Researcher: A phenylalanine sits on a strand of our target, the transcriptional regulator SutR from Aminivibrio, facing a 94-residue minibinder.

The target sequence is: MAGTIERNAWFSAMGVSHEFPDVLRTSGPDNPAVTAVTSRDQTAPLVGDNGLFRVYPLFPSDGSVPFELFSVEMERGAFSFSDSHDPGTIEYIHVFEGWITVKTGQEEYYLSPGDSLRHRADRPHSFHNSGEGKATLCIVAYYPEKKD

The starting binder is: LTEFERADDPEEQAAALRRQMAEVRAAETPEEREALLFNAQASVFRKLATRFRERGDYALVDLLWEGLLDDPPAVEEIPEEYREEYLRILEILQ

Backbone model:
């Protein structure tokens, strides 16, 4: 359950949680089902910022796959503050709709639809939807530990 | 939510934030101090910004987000009912 431990830390750092006590579990597809479809509509979101920041875990990491794919929705004015993830964690962000700003360290990055950002997620960082409507993006969280 | 965010009483709220800042000052490494400070500032932002957003004041939320740590909004920008709390918070964060 290595991915579960990393996901719990990632969720805590992003300030999101499940709405019910024992929902924090996911397992990869059964072997040999490498090919899979995950519907966001059938995925319970992790929520922060009073429900305005929603994270949908689409594919978990497992022992052989050191990354996780999320779909993310941020309503107008939503924000997320992330403490820091496990050492070496990298986030890849792609914006489909709306505008977000990302602060990391002393720098600020503005992302519009079609933009992507790669940044170190093992440092404090924050997201804010400063646009006038909902923002939709995906995040890949890459956990490079242990693979030497 | 942090202790600060859950506190309703002004004195209890201030005490909680001072405890957070004491942890910041006691941090063993610069990296730990930076993370603890970030968390304290985030808790302040979440509490204030939620109130301002509930009032529909998205411009103030944006201003707070941009400048909370480096160039916090002037007290005149803050709704009068929150000014005492805001000034106290800024004093503790310094």
């Amino acid at each position: 359950m290595a991915g579960t431990i990393e996901r719990n830390a990632w969720f805590s750092a992003m300030g999101v949680s499940h709405e019910f006590p024992d929902v924090l579990r996911t397992s990869g597809p059964d072997n040999p089902a490498v090919t899979a479809v995950t519907s966001r509509d059938q995925t319970a979101p992790l929520v922060g910022d009073n429900g305005l920041f929603r994270v949908y875990p689409l594919f978990p990491s497992d022992g052989s796959v050191p990354f996780e794919l999320f779909s993310v929705e941020m309503e107008r004015g939503a924000f997320s503050f992330s403490d820091s993830h496990d050492p070496g964690t990298i986030e890849y962000i792609h914006v489909f709709e709306g505008w977000i700003t990302v602060k990391t360290g002393q720098e600020e990055y503005y992302l519009s639809p079609g933009d992507s950002l790669r940044h170190r997620a093992d440092r404090p960082h924050s997201f804010h939807n400063s646009g006038e409507g909902k923002a939709t993006l995906c995040i890949v969280a890459y956990y490079p530990e242990k693979k030497d | 939510l942090t202790e600060f965010e859950r506190a309703d009483d002004p004195e209890e709220q201030a005490a909680a934030l001072r405890r957070q800042m004491a942890e910041v000052r006691a941090a063993e490494t610069p990296e730990e101090r930076e993370a603890l400070l970030f968390n304290a500032q985030a808790s302040v932002f979440r509490k204030l910004a939620t109130r301002f957003r509930e009032r529909g004041d998205y411009a103030l939320v944006d201003l707070l987000w941009e400048g909370l740590l480096d160039d916090p909004p002037a007290v005149e920008e803050i709704p009068e009912e929150y000014r005492e709390e805001y000034l106290r918070i800024l004093e503790i964060l310094q």

Modeller: Every structure and outcome here is computed from models of the interface, and none is measured. Each step makes a replacement in the binder and is compared with the parent sequence, the best design so far.

Researcher: Does Arg53His make this a better binder?

Modeller: No, it is predicted to be far worse. Arg53, on helix 2, forms a salt bridge with target Asp49, lies against Leu52, Gly77 and Phe79, and hydrogen-bonds to the Gly77 backbone. Histidine probably lacks the reach and charge for this, though the variant cannot be placed reliably.

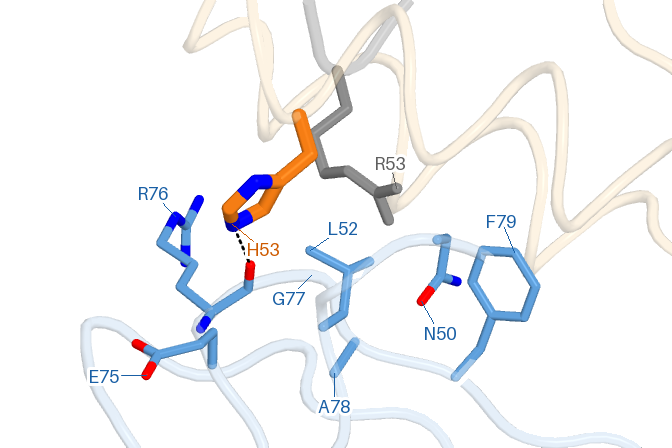
Arg53His is shown with the old side chain gray, the new one orange, and target residues including Leu52, Gly77 and Phe79 blue. Only one of the repeated predictions is pictured each time, with dashes for its possible hydrogen bonds; the text counts only contacts that most of the models share.

Researcher: Would Arg53Ile be worth keeping?

Modeller: No, predicted binding declines sharply. Isoleucine still meets target Leu52 and Phe79, but loses the salt bridge and the hold on Gly77. Hydrophobic contact alone seems insufficient here.

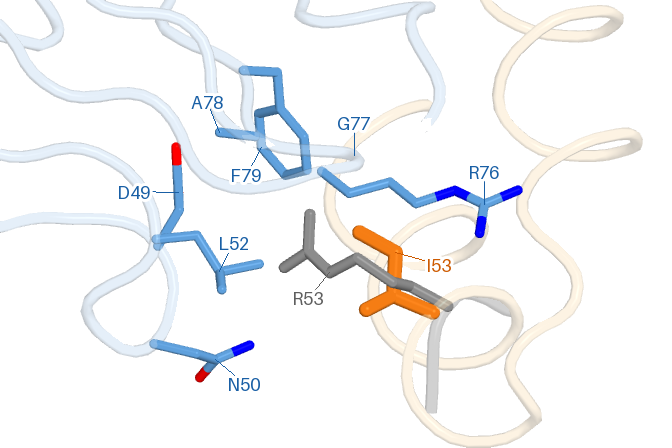
Arg53Ile is shown with target Asp49, Leu52, Gly77 and Phe79.

Researcher: Is Glu34Asp worth pursuing?

Modeller: Not for binding, which is predicted to stay about the same. Neither acid makes a lasting target contact from this helix 2 position, so the parent sequence stands.

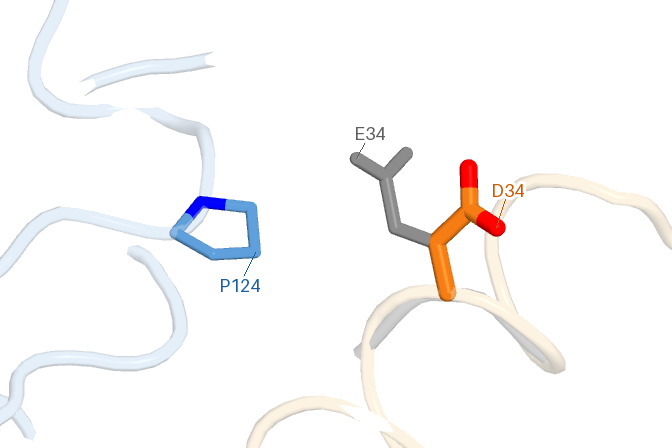
Glu34Asp is shown with target Pro124.

Researcher: What does Val61Phe do to the strength of the complex?

Modeller: It greatly weakens it in the prediction. Val61, on helix 3, only grazes target Gly77 and His128. A ring may not fit there, but the variant gives no dependable arrangement to inspect.

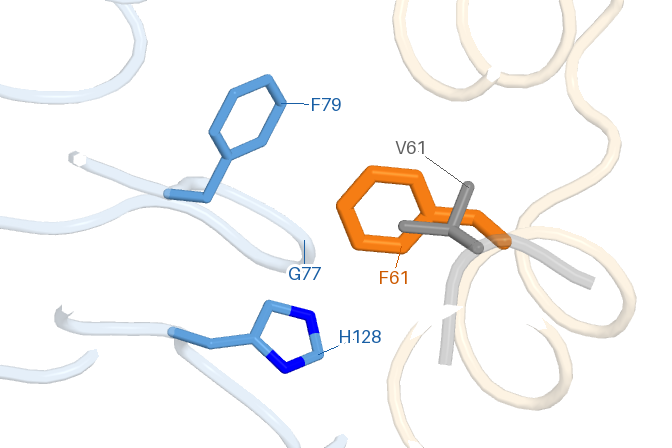
Val61Phe is shown with target Gly77, Phe79 and His128.

Researcher: If Ala42Trp were the only change, would binding remain the same?

Modeller: No, it is expected to decrease. Ala42, on helix 2, rests against target Phe81. Tryptophan also reaches Phe79, Ser80 and Ser126, but binder Phe38 leaves target Ser82, binder Phe45 leaves Phe81, and binder Asn39 loses its hydrogen bond to target Asp83. The bulk seems to displace its neighbours.

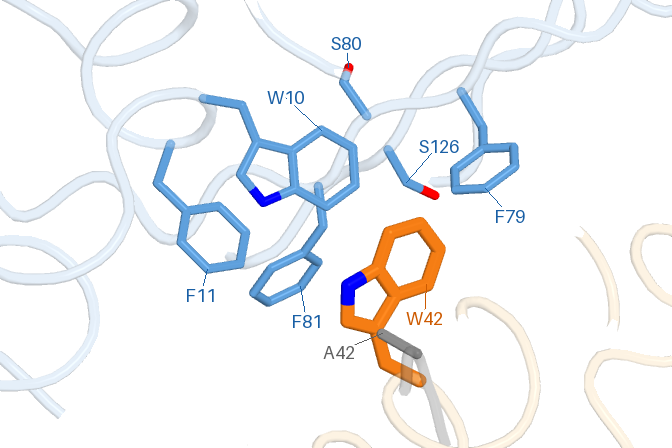
Ala42Trp is shown with target Phe79, Ser80, Phe81 and Ser126.

Researcher: Does Thr50Tyr improve the binder?

Modeller: No, modelled binding is worse. Thr50, on helix 2, skims target Asp49, Asn50 and Phe79. Tyrosine settles against Phe79 and binder Phe38 gains target Ser126, but binder Arg53 stops packing against Gly77 and Phe79, and the binder's Asn39 hydrogen bond goes. The new ring may compete with the arginine.

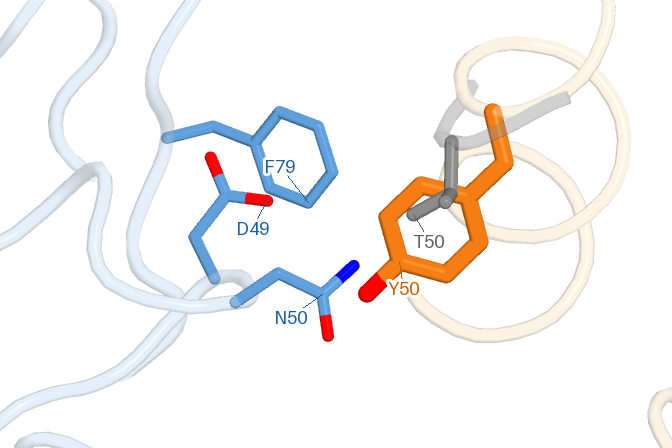
Thr50Tyr is shown with target Asp49, Asn50 and Phe79.

Researcher: Would Thr50Leu be worth adopting?

Modeller: No, computed binding declines. Leucine only brushes target Asn50, and binder Arg53 again loses target Phe79. Both larger residues appear to disturb that arginine.

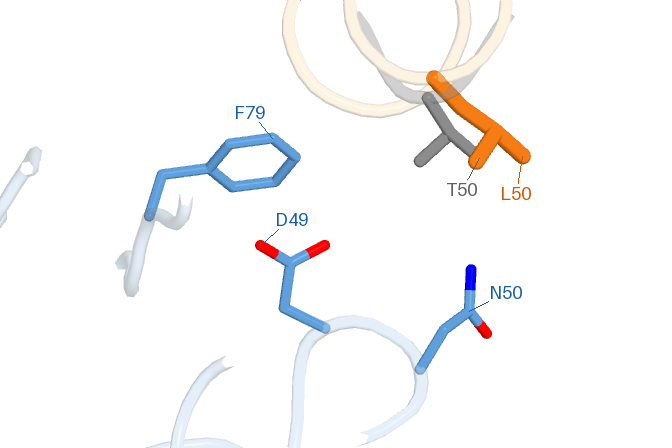
Thr50Leu is shown with target Asp49, Asn50 and Phe79.

Researcher: Is the Phe38Met variant worth pursuing?

Modeller: No, it is predicted to bind far worse. Phe38, on helix 2, nestles among target Phe81, Ser82, Asp83 and Pro124. Methionine keeps Phe81 and Pro124 and adds His125, but gives up Ser82 and Asp83. A flexible chain probably fills this space less well than a flat ring.

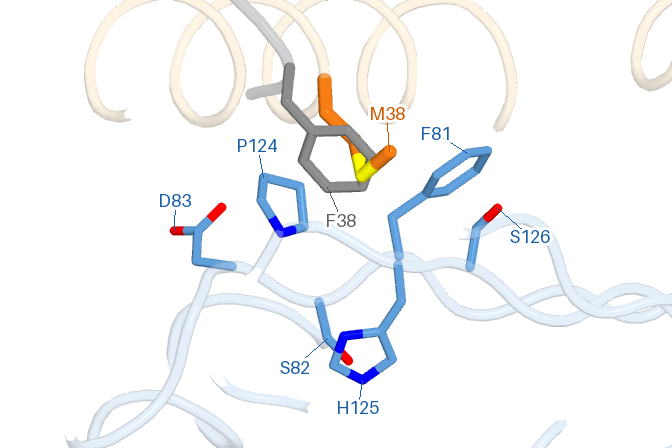
Phe38Met is shown with target Phe81, Ser82, Asp83, Pro124 and His125.

Researcher: How does Val61Ile affect the strength of the complex?

Modeller: It weakens it in the model. Isoleucine touches target Gly77 and His128 as lightly as valine does, while binder Arg53 loses its packing against Gly77 and Phe79. Together with the phenylalanine result, that suggests little spare room.

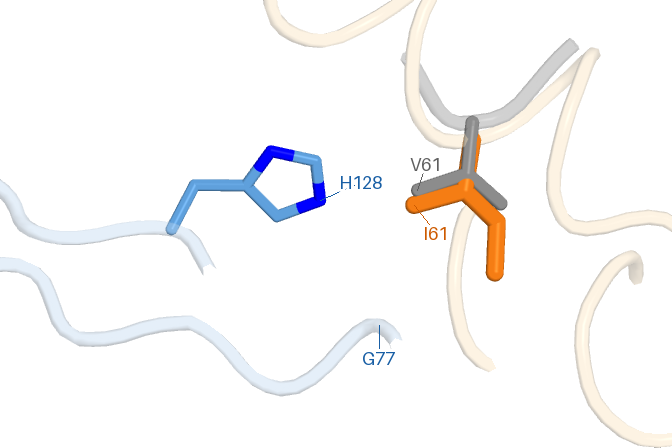
Val61Ile is shown with target Gly77 and His128.

Researcher: With Ala74Pro alone, would binding remain the same?

Modeller: Yes, about the same, by prediction. This binder loop position has no persistent target contact with either residue. The starting design remains the parent sequence.

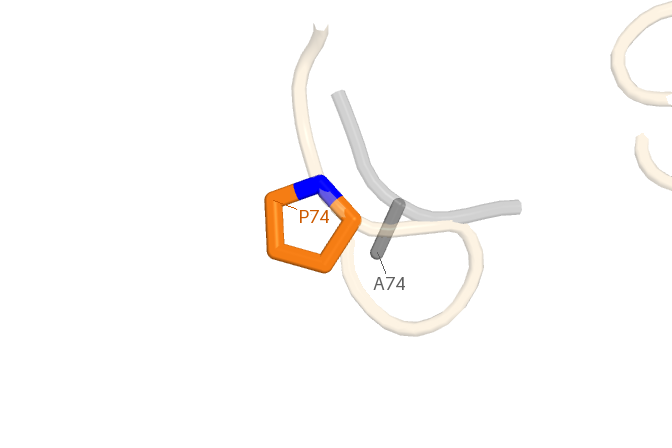
Ala74Pro is shown with no target residue close enough to draw.

Researcher: Does Ala35Val make a better binder?

Modeller: Yes, it is predicted to. Ala35, on helix 2, hardly reaches target Asp83, whereas valine sits against both Asp83 and Pro124. Binder Glu34 now meets Pro124 too. The branched side chain plausibly fills a gap, and this variant becomes the parent sequence.

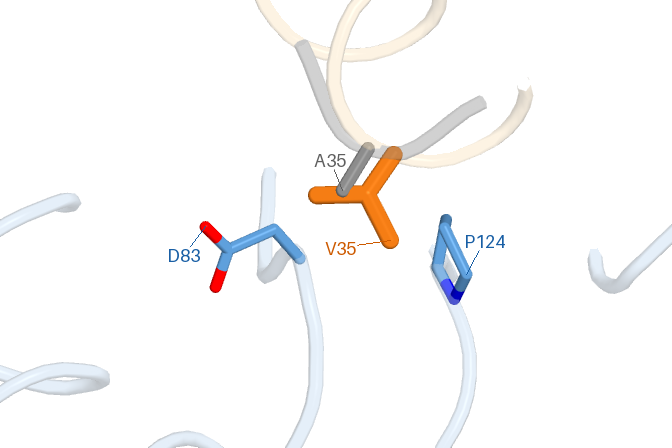
Ala35Val is shown with target Asp83 and Pro124.

Researcher: If Phe38Ala were adopted, would it be worth keeping?

Modeller: No, predicted binding falls steeply. In this parent sequence, the ring contacts target Phe81, Ser82, Asp83, Pro124, His125 and Ser126. Alanine retains only Pro124, and binder Val35 loses Asp83. Removing the ring probably leaves a hollow.

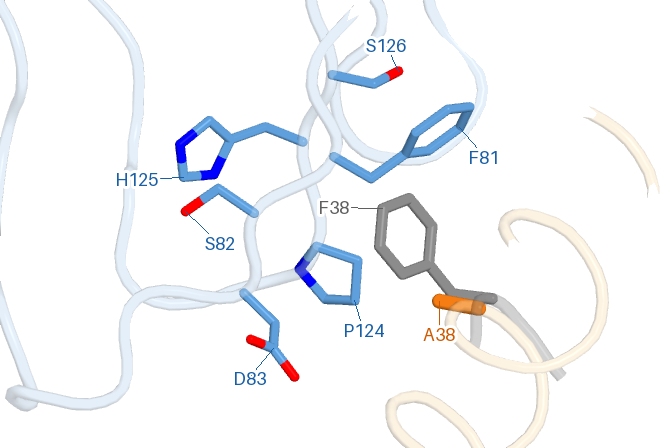
Phe38Ala is shown with target Phe81, Asp83, Pro124 and Ser126.

Researcher: Is Ala49Glu worth following up?

Modeller: No, it is expected to bind far worse. Ala49, on helix 2, lies against target Phe79. Burying a larger, charged group beside that ring would likely be costly, though the variant's placement is too uncertain to confirm this.

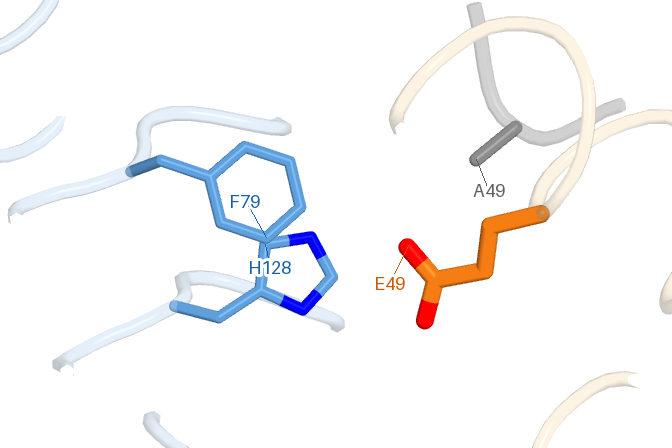
Ala49Glu is shown with target Phe79 and His128.

Researcher: What does Glu34Arg do to the complex?

Modeller: It is predicted to weaken it greatly. Glutamate's contact with target Pro124 disappears, and arginine finds no stable partner. Binder Asn39 also loses its bond to target Asp83, and binder Trp65 leaves target Thr101. Repulsion from target Arg123 is a possible cause.

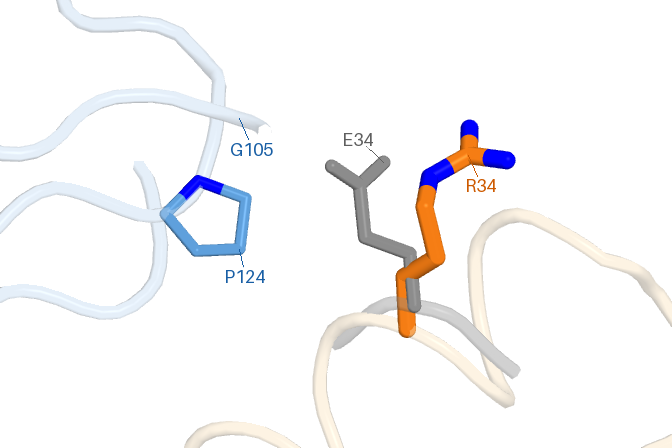
Glu34Arg is shown with target Gly105 and Pro124.

Researcher: If Asp62Asn were the only difference from the parent sequence, would binding stay the same?

Modeller: No, computed binding increases. Asp62, on helix 3, rests against target Ser130. Asparagine keeps that contact and adds a hydrogen bond to the Ser130 backbone, perhaps because its amide can donate one where a carboxylate cannot. Binder Ala49 loses target Phe79, but the replacement is carried forward alongside Ala35Val.

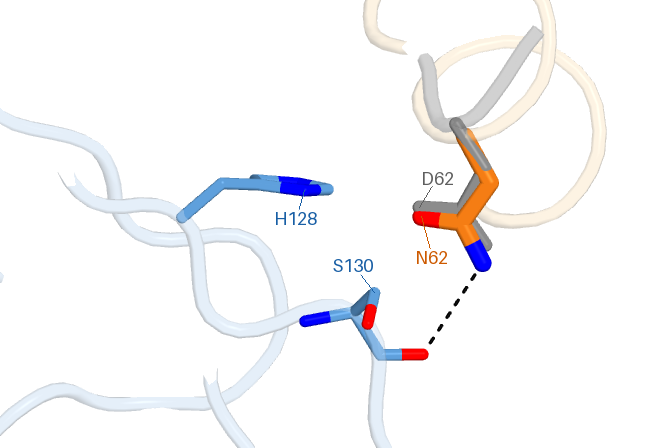
Asp62Asn is shown with target His128 and Ser130.

Researcher: Does Arg53His make this parent sequence a better binder?

Modeller: No, a far worse one in the prediction. Histidine keeps target Leu52 and bonds to the Arg76 backbone, but forfeits arginine's links to Asp49, Gly77 and Phe79. Binder Ala49 regains Phe79, while binder Phe38 and Tyr58 lose target Ser126 and Gly77, respectively. Length and positive charge again seem important.

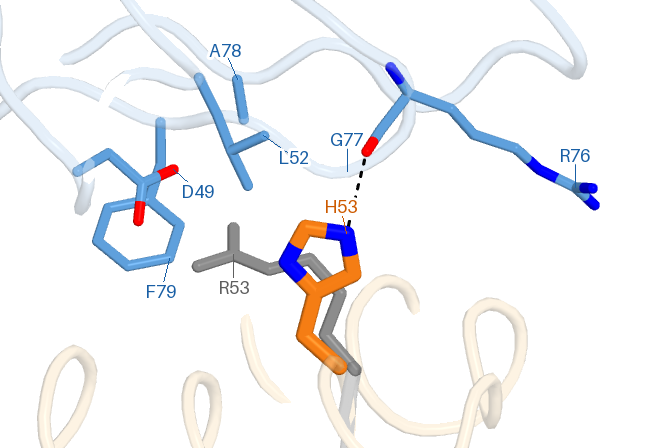
Arg53His is shown with target Asp49, Leu52, Arg76, Gly77 and Phe79.

Researcher: Would Phe38Tyr be worth keeping?

Modeller: No, modelled binding declines. Tyrosine preserves the packing against target Phe81, Ser82, Asp83 and Pro124, but not His125 or Ser126. It adds hydrogen bonds to Ser126 and the backbones of Ser82 and His125. Binder Ala49 regains target Phe79, while binder Glu34 loses Pro124. The new bonds may not repay the cost of stripping water from the hydroxyl.

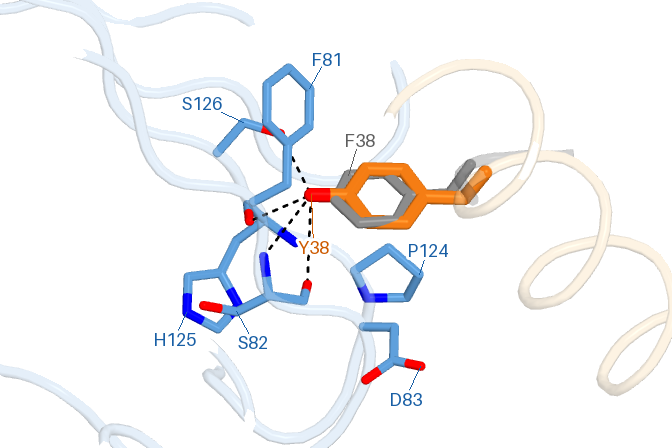
Phe38Tyr is shown with target Phe81, Ser82, His125 and Ser126.

Researcher: Which design comes out best?

Modeller: Ala35Val/Asp62Asn, which is predicted to bind far better than the starting design and has a confidently modelled interface.

Its sequence is: LTEFERADDPEEQAAALRRQMAEVRAAETPEEREVLLFNAQASVFRKLATRFRERGDYALVNLLWEGLLDDPPAVEEIPEEYREEYLRILEILQ

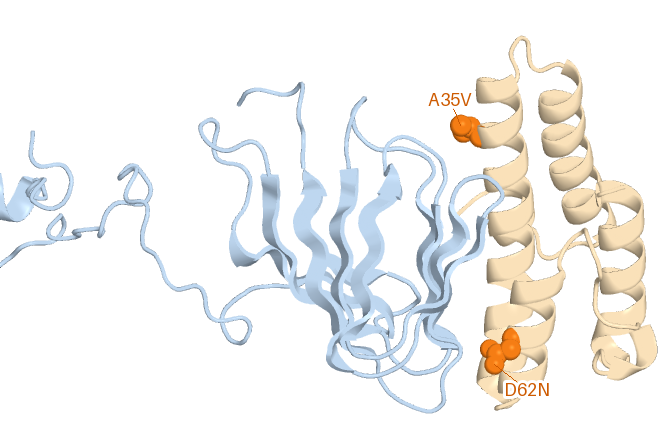
The whole complex is shown with the target pale blue, the binder pale orange, and the Ala35Val/Asp62Asn side chains as orange spheres.

Researcher: What does this target want from a binder?

Modeller: The predictions favor phenylalanine at binder position 38, among target Phe81, Pro124 and their neighbours, and arginine at 53, pairing with target Asp49 and holding Gly77 and Phe79. They also favor valine at 35, against target Asp83 and Pro124, and asparagine at 62, bonded to the target's Ser130 backbone. An acid suits position 34, where glutamate forms a salt bridge with target Arg123 in the final model.

Binder Phe45 and Arg46 cover target Phe79 and Phe81, binder Asn39 bonds to target Asp83, binder Tyr58 meets target Arg76 and Gly77, and binder Trp65 spreads across the target strands around Lys103 and His128. None of these is replaced, so their preferences remain untested.

The predictions argue against methionine, alanine or tyrosine at 38, shorter side chains at 53, arginine at 34, glutamate at 49, and extra bulk at 42, 50 or 61, where a larger residue can cost its neighbours their contacts.